# Side-chain swaps in a minibinder against a bacterial G-D-S-L family lipolytic protein

Target, a bacterial lipolytic protein of the G-D-S-L family (possibly a single domain): MHYQNMLCIGDSQTFGARSYGCYPLHLAQMLTQRTPYQWRTINRSVNGYTARNLWFKLNEEIDTISDTYQSCVLIGTNDVGNNTPIDLFEEYYRQIIRTLLIKGHKAVFCGEIPPIYADGHIFFTKETLERRKQYNAVVGKVVAEFSKAIWVSMVGLNRDCYVDPVHFNEDGNRRVAESFCEVIVNL

Starting minibinder: MKLSLEEQKALALAIFKAAADYVNEHPSDDPDGPEAEAEFLENVKEGLLYFVAEASGIDPESDELYR

Computed backbone of the complex, before any changes:
Amino acid sequence: MHYQNMLCIGDSQTFGARSYGCYPLHLAQMLTQRTPYQWRTINRSVNGYTARNLWFKLNEEIDTISDTYQSCVLIGTNDVGNNTPIDLFEEYYRQIIRTLLIKGHKAVFCGEIPPIYADGHIFFTKETLERRKQYNAVVGKVVAEFSKAIWVSMVGLNRDCYVDPVHFNEDGNRRVAESFCEVIVNL
Amino acid sequence: MKLSLEEQKALALAIFKAAADYVNEHPSDDPDGPEAEAEFLENVKEGLLYFVAEASGIDPESDELYR
């Protein structure tokens, strides 16, 4: 039996807050259906994490994660919301990729910070929507620095995929998983 | 002082930004620091939502504050 593990790291958008499941669950099913391997996803995500939080936690835990040589990274929504200084976001995002590559990951799939649907929400405003664009430009820049880092656009995430401005319902979780799966299987 | 709902929301956002700035400038060096920082900011947001709801006479569990 041929197993493959995918490390999935991030925040509440990876944890699956406010929904039954999470995109890593659907991703494992999709990859198993579309490849000759049985896939398992290892979800190491924490609600509310910024890129800095994620990098520190990854450093503590990476040596405890066995037989895993590829990863999906979905992080930055909380940096956008918290207005993390963009140069700090850039550096910690770079360090996440670097840490994974040093530990022998052969591919790091880096997800676009997903659309935010703000409709008068206290903490998500028009300014937040503009910041998301700037932070995604930084993600693209950092990803381009590494031959083994691969950009993953979030495709088909309309408002019907969300339960609040940033969290997915199950259709949204499937769409995120499809976005990663398409890139992974065509690599 | 009487603040409109929109003014209360703007004040809550400003308070949250100050809390987030503080965390960014004073990162914890505790091994549990990343989780504690994230939990702290989530708790600040939740408290500010309840404060706005109470100050404005809105049900804090209604979706009016989450739209």

All structures and effects described here were computed, and none has been verified by experiment.

Step 1. The swap p.Pro31Asp was predicted to improve binding over the starting design. Pro31, in the loop between the binder's helices, had only grazed target Glu60. Aspartate formed a salt bridge with target Lys57 and hydrogen-bonded to it through the backbone, which probably outweighed the nearby like charge of Glu60. Binder Pro27 also came to rest against target Arg52. This variant became the parent sequence, the base for subsequent swaps.

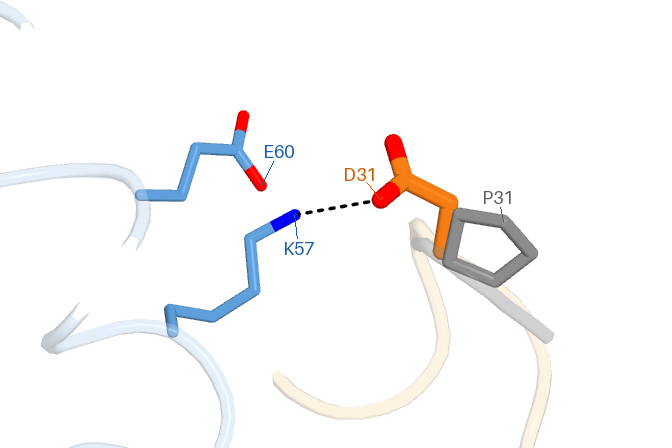
The p.Pro31Asp site, with the old side chain in gray, the new one in orange, and target Lys57 and Glu60 in blue. Throughout, dashed lines are the polar contacts of just the one model drawn; the text goes by what most predictions agree on, which may be fewer bonds.

Step 2. With p.Ala38Ile, predicted affinity was higher. Ala38, in the binder's second helix, had touched target Gly48, whereas isoleucine reached both Gly48 and Tyr49. The larger nonpolar side chain probably covered this target loop more fully. Binder Pro34 lost contact with Tyr49, and binder Leu65 gained contact with target Ile122. The swap entered the parent sequence.

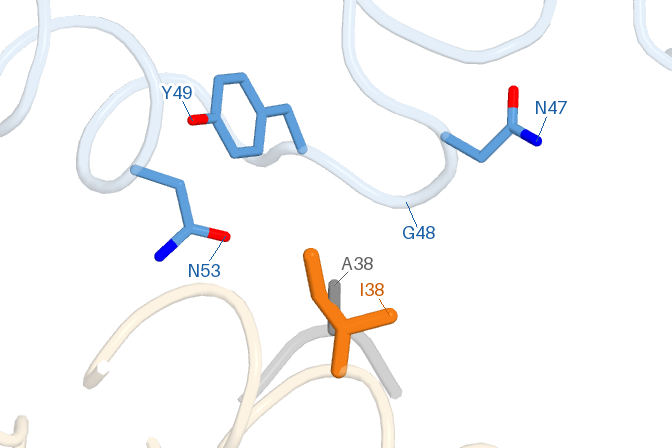
The p.Ala38Ile site with target Asn47, Gly48, Tyr49 and Asn53.

Step 3. The swap p.Phe16Tyr was predicted to be neutral. Either ring, projecting from the binder's first helix, lay against target Phe123. Tyrosine added a hydrogen bond to target Asn82, but a backbone hydrogen bond between binder Arg67 and target Gly120 disappeared, and the two changes may have cancelled. Phe16 was retained.

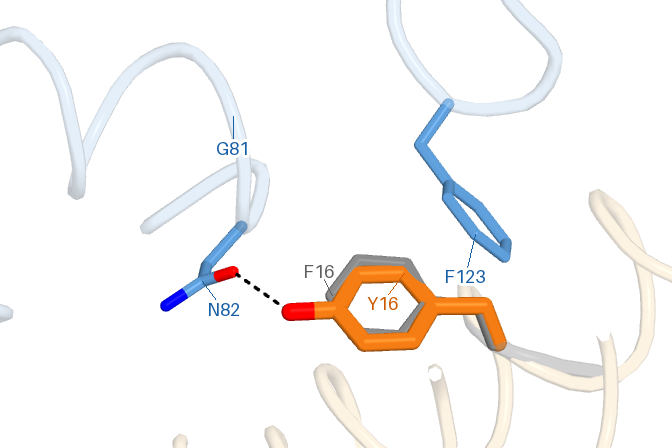
The p.Phe16Tyr site with target Gly81, Asn82 and Phe123.

Step 4. The p.Ile38Tyr variant underperformed the parent sequence in silico. Tyrosine kept the contact with target Gly48 but exchanged Tyr49 for Asn47. Taken with the alanine result, this suggested that the position favored a medium-sized nonpolar side chain that met Tyr49, rather than bulk alone. Ile38 stayed.

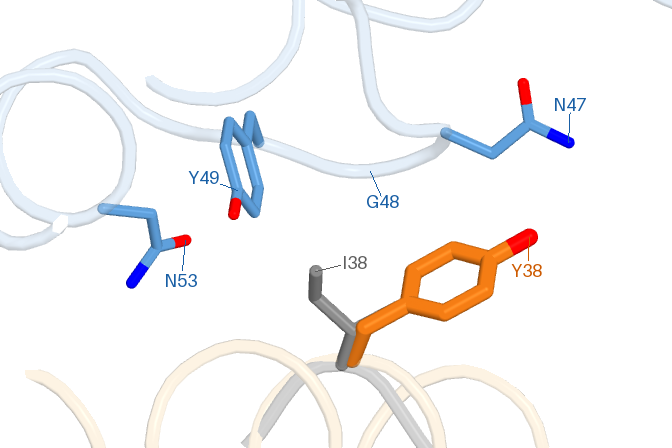
The p.Ile38Tyr site with target Asn47, Gly48, Tyr49 and Asn53.

Step 5. For p.Tyr66Phe, predicted binding was weaker. Tyr66, in the binder's C-terminal tail, had rested against target His121, while phenylalanine merely brushed Asp119, Gly120 and His121. The hydroxyl may have helped seat the ring against this partly polar loop, although no hydrogen bond from it was evident. The swap was dropped.

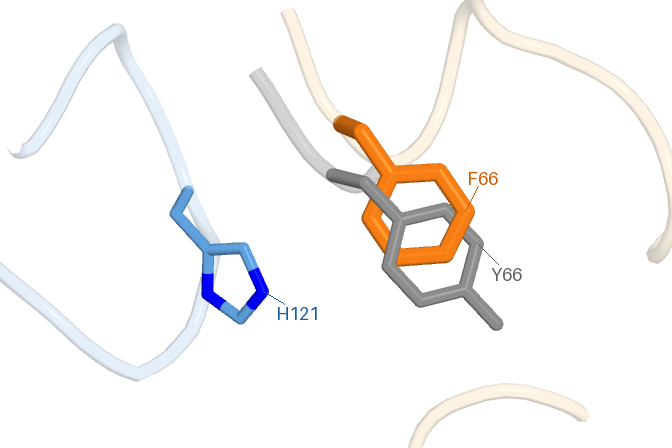
The p.Tyr66Phe site with target His121.

Step 6. The swap p.Pro34Ala was predicted to impair binding. Pro34, early in the binder's second helix, had nestled against target Asn53, Phe56 and Lys57. Alanine kept Phe56 and made a backbone hydrogen bond to Asn53. Binder Asp31 and Glu35 gained contacts, but binder Ala20 and Pro27 parted from target Asn82 and Arg52, respectively. The rigid proline ring probably fitted the target helix better, and it was kept.

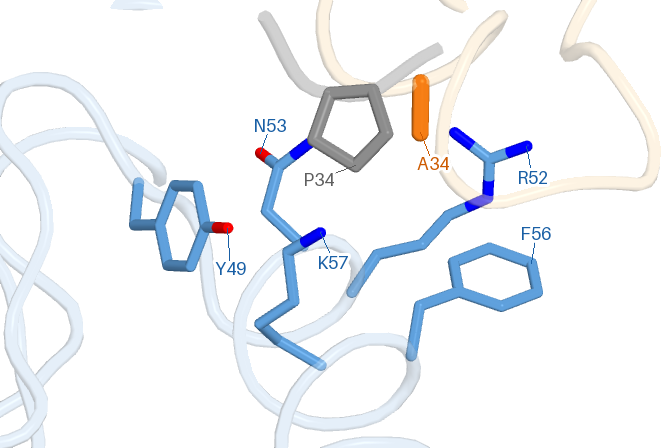
The p.Pro34Ala site with target Tyr49, Arg52, Asn53, Phe56 and Lys57.

Step 7. With p.Asp31Glu, predicted affinity was essentially unchanged. Both acidic residues hydrogen-bonded through the backbone to target Lys57, and both lay near the negative charge of target Glu60. This loop position apparently tolerated an extra methylene group. The parent sequence kept Asp31.

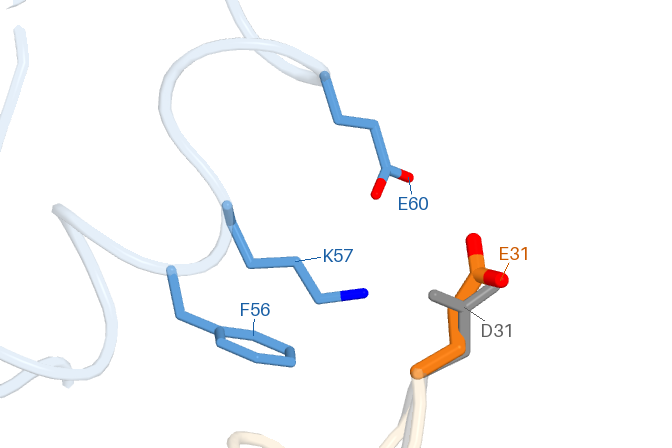
The p.Asp31Glu site with target Phe56, Lys57 and Glu60.

Step 8. The swap p.Leu13Ile was predicted to be deleterious. Leu13, in the binder's first helix, had leaned on target Phe123, whereas isoleucine met Thr125 instead. Binder Lys17 also lost its salt bridge with target Glu127, and binder Leu65 left target Ile122. Branching closer to the backbone probably spoiled the fit to the aromatic ring despite the identical size. Leu13 remained.

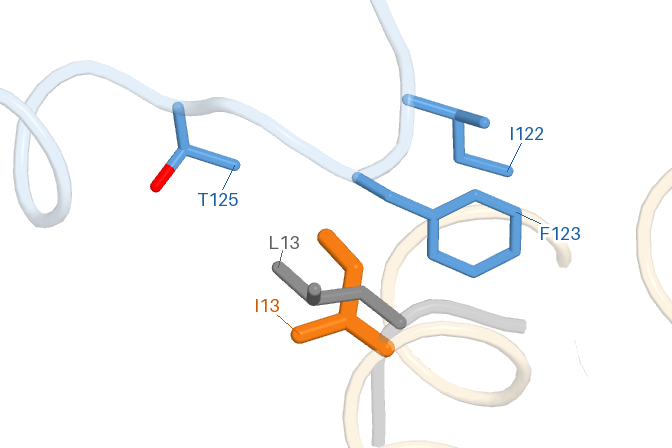
The p.Leu13Ile site with target Ile122, Phe123 and Thr125.

Step 9. After p.Lys9Gln, predicted binding was much weaker. Both side chains, in the binder's first helix, touched target Ile122, and the changes elsewhere, including the loss of binder Leu65 from Ile122, did not explain so large an effect. Lysine's length or charge may have mattered, since in the starting design it had hydrogen-bonded to the backbone of target Gly120. Lys9 was retained.

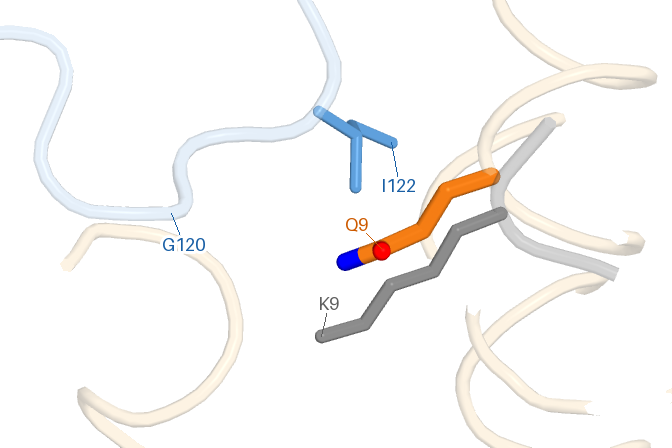
The p.Lys9Gln site with target Gly120 and Ile122.

Step 10. The p.Lys45Ile variant underperformed by a wide margin in silico. Lys45, in the binder's second helix, had lain against target Phe123. The variant could not be placed reliably on the target, so its contacts were unknown. Lysine's long, flexible chain may have followed the ring in a way that branched isoleucine could not. The parent sequence was unchanged.

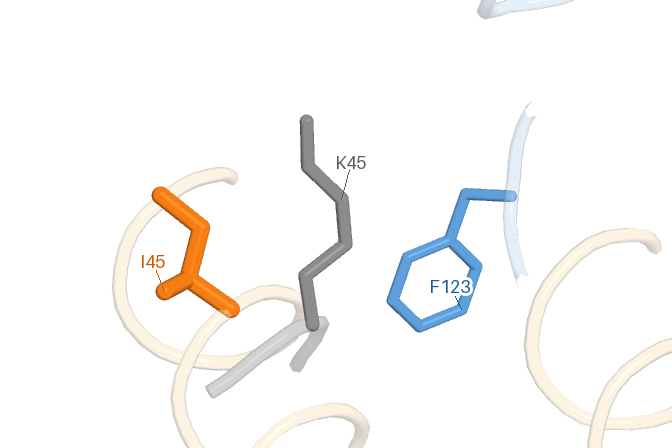
The p.Lys45Ile variant laid onto the earlier design's pose, with target Phe123.

Step 11. The swap p.Pro34Lys was predicted to impair binding severely. Proline had fitted against target Asn53, Phe56 and Lys57, but lysine yielded no trustworthy binding arrangement. A positive charge near target Arg52 and Lys57 may have added repulsion to the loss of the ring, which would account for a larger penalty than with alanine. Pro34 again stayed.

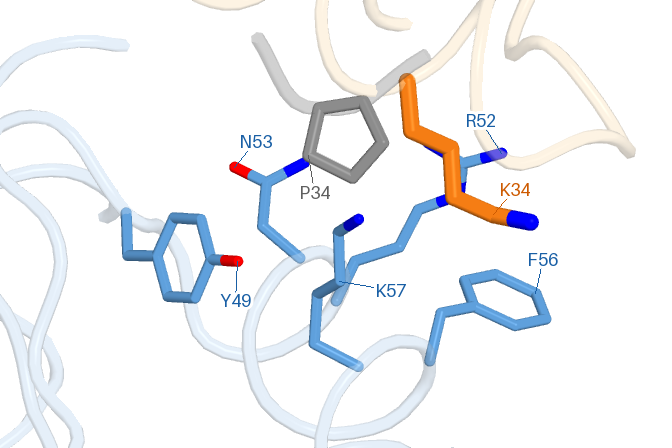
The p.Pro34Lys site with target Tyr49, Arg52, Asn53, Phe56 and Lys57.

Step 12. For p.Ala20Ile, predicted affinity was lower. Either residue, in the binder's first helix, contacted target Asn82, so the added bulk found no new partner. In the binder's tail, Leu65 lost target Ile122 and Arg67 lost its backbone hydrogen bond to target Gly120. The larger side chain may have nudged the binder out of position. The swap was discarded.

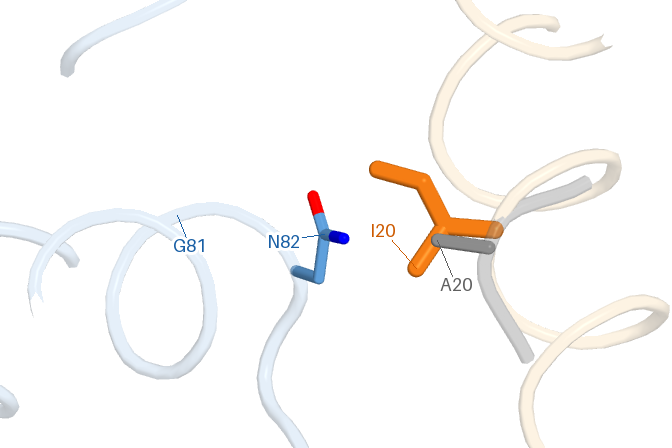
The p.Ala20Ile site with target Gly81 and Asn82.

Step 13. The p.Ser28Gln variant performed about as well as the parent sequence in silico. Ser28, in the loop between the binder's helices, had only skimmed target Arg52 and Phe56. Gln28 hydrogen-bonded to Arg52, but through its backbone, so the side chain itself probably contributed little. Ser28 was kept.

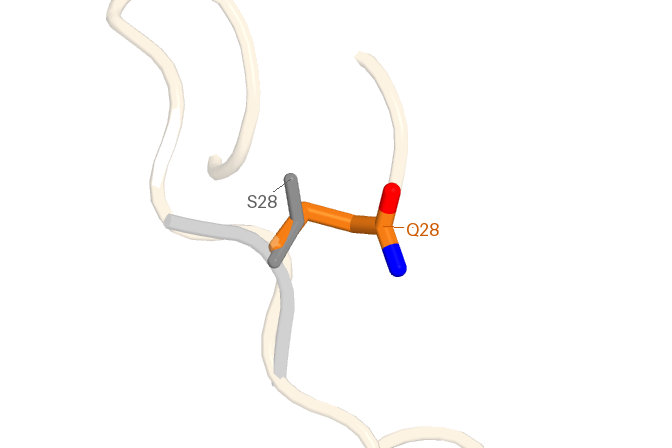
The p.Ser28Gln site, with no target residue close enough to be drawn.

Step 14. The swap p.Asn24Met was predicted to be deleterious. Asn24, late in the binder's first helix, had touched target Pro85 and hydrogen-bonded to the backbone of target Asn82 and Asn83. Methionine instead contacted target Arg52, Thr84 and Leu88, with a backbone hydrogen bond to Arg52. Binder Ala12, Phe16 and Val23 gained contacts, but Arg52 lost binder Pro27 and its salt bridge with binder Asp29. The longer side chain seemed to disturb more than it added, and Asn24 remained.

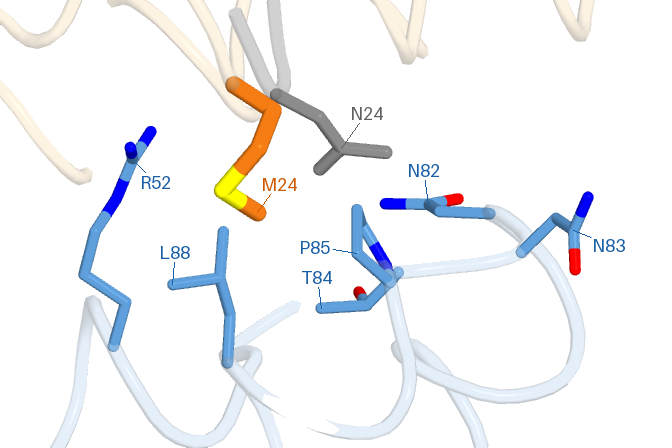
The p.Asn24Met site with target Arg52, Asn82, Asn83, Thr84, Pro85 and Leu88.

Step 15. The p.Lys17Gln variant outperformed the parent sequence in silico. Lys17, in the binder's first helix, had formed a salt bridge with target Glu127 but sat near the positive charge of target Arg131. Glutamine instead hydrogen-bonded to the backbone of target Asn82 and lay against Asn83. Binder Ala12, Phe16 and Leu65 gained interactions, while Lys9, Asn24 and Leu49 each lost one. Relief of repulsion and the new hydrogen bond probably outweighed the salt bridge. The swap joined the parent sequence.

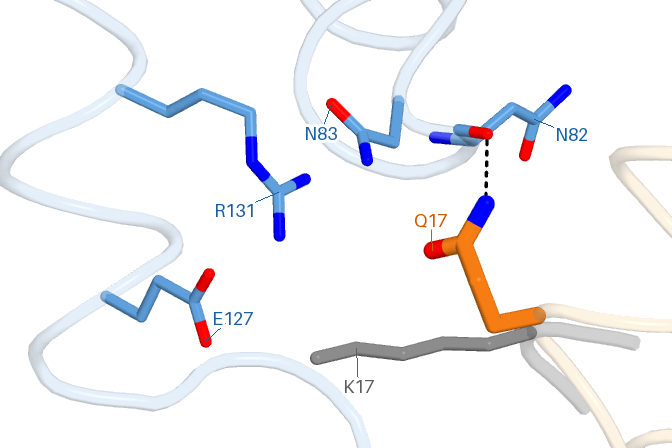
The p.Lys17Gln site with target Asn82, Asn83, Glu127 and Arg131.

Step 16. With p.Glu37Asn, predicted affinity was far lower. Glu37, in the binder's second helix, had made a salt bridge with target Arg52 and a hydrogen bond to target Asn53. The shorter, uncharged asparagine held no lasting contact with the target, suggesting that reach, charge or both were needed. Glu37 was retained.

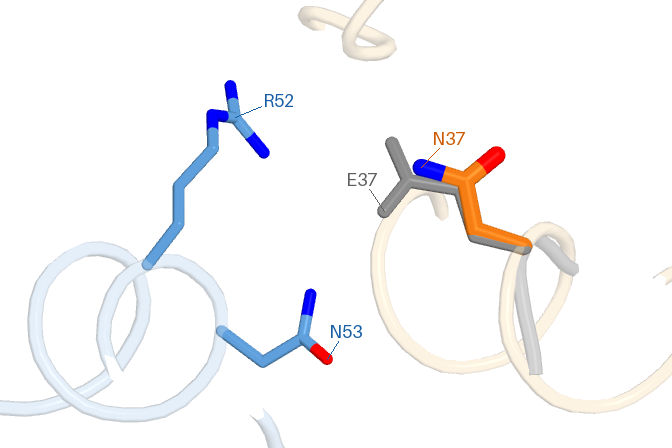
The p.Glu37Asn site with target Arg52 and Asn53.

Step 17. The swap p.Ala20Gly was predicted to be strongly deleterious. Without alanine's methyl group, the position scarcely reached target Asn82. Binder Phe16 and Gln17 also lost their hold on that loop, although binder Lys9 and Leu49 regained target Ile122 and Phe123, respectively. Glycine may have loosened the helix as well. Alanine, apparently a better size than either glycine or isoleucine, stayed.

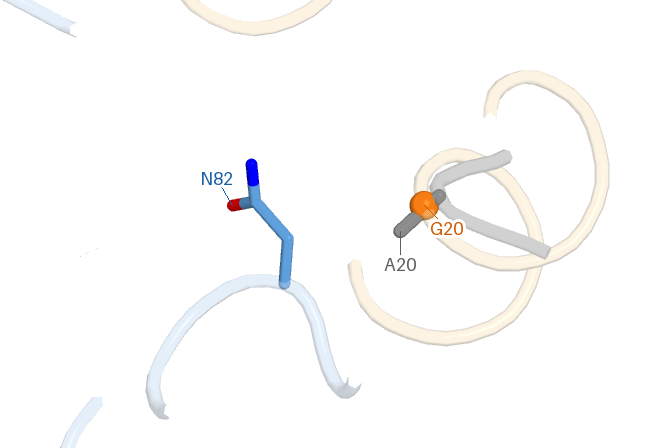
The p.Ala20Gly site with target Asn82.

Step 18. For p.Asn24Arg, predicted binding was weaker. Arginine kept asparagine's contact with target Pro85 and extended to Leu88. However, binder Gln17 lost its hydrogen bond to target Asn82, and binder Pro27 and Ser28 disengaged from target Arg52. As with methionine, a long side chain here appeared to unsettle the binder loop beside Arg52. The swap was not kept.

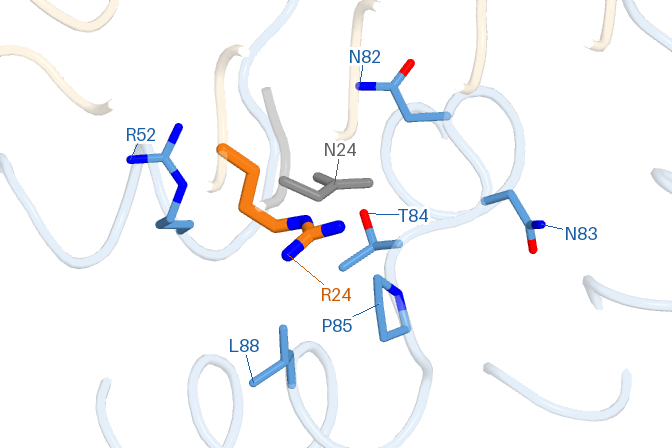
The p.Asn24Arg site with target Arg52, Asn82, Asn83, Thr84, Pro85 and Leu88.

The best design carried p.Lys17Gln + p.Pro31Asp + p.Ala38Ile. It far outperformed the starting design in silico, and its interface was modelled with confidence.

Final minibinder: MKLSLEEQKALALAIFQAAADYVNEHPSDDDDGPEAEIEFLENVKEGLLYFVAEASGIDPESDELYR

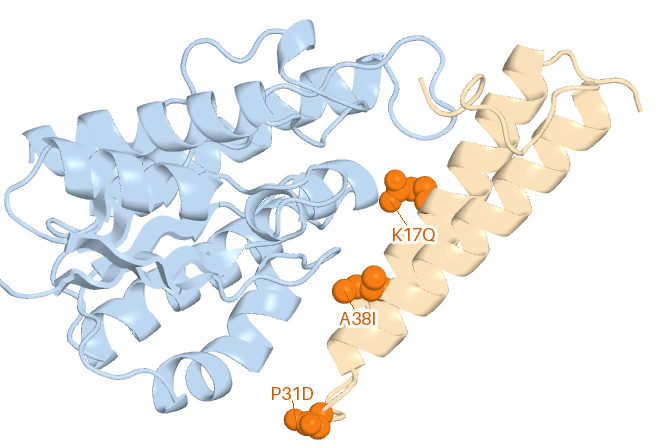
The final complex, with the target in pale blue, the binder in pale orange, and the side chains that differ from the start as orange spheres.

Overall, the predictions favored a binder that engaged three regions of the target. At the helix bearing target Arg52 and Lys57, they favored Glu37, an acidic residue at binder position 31 and the compact ring of Pro34, with medium-sized, nonpolar Ile38 covering the adjacent target Gly48 and Tyr49. Along the target loop from Asn82 to Pro85, they favored uncharged Gln17, small Ala20 and short, polar Asn24. Around target Gly120 to Phe123, they favored Leu13, either phenylalanine or tyrosine at position 16, Tyr66 and the long side chains of Lys9 and Lys45.

The predictions argued against lysine at binder positions 17 and 34, near basic target residues, and against isoleucine at 13 or 45, beside target Phe123. They also disfavored greater bulk at 20 or 24, tyrosine at 38, phenylalanine at 66, and shortening the side chain at 9, 20, 34 or 37.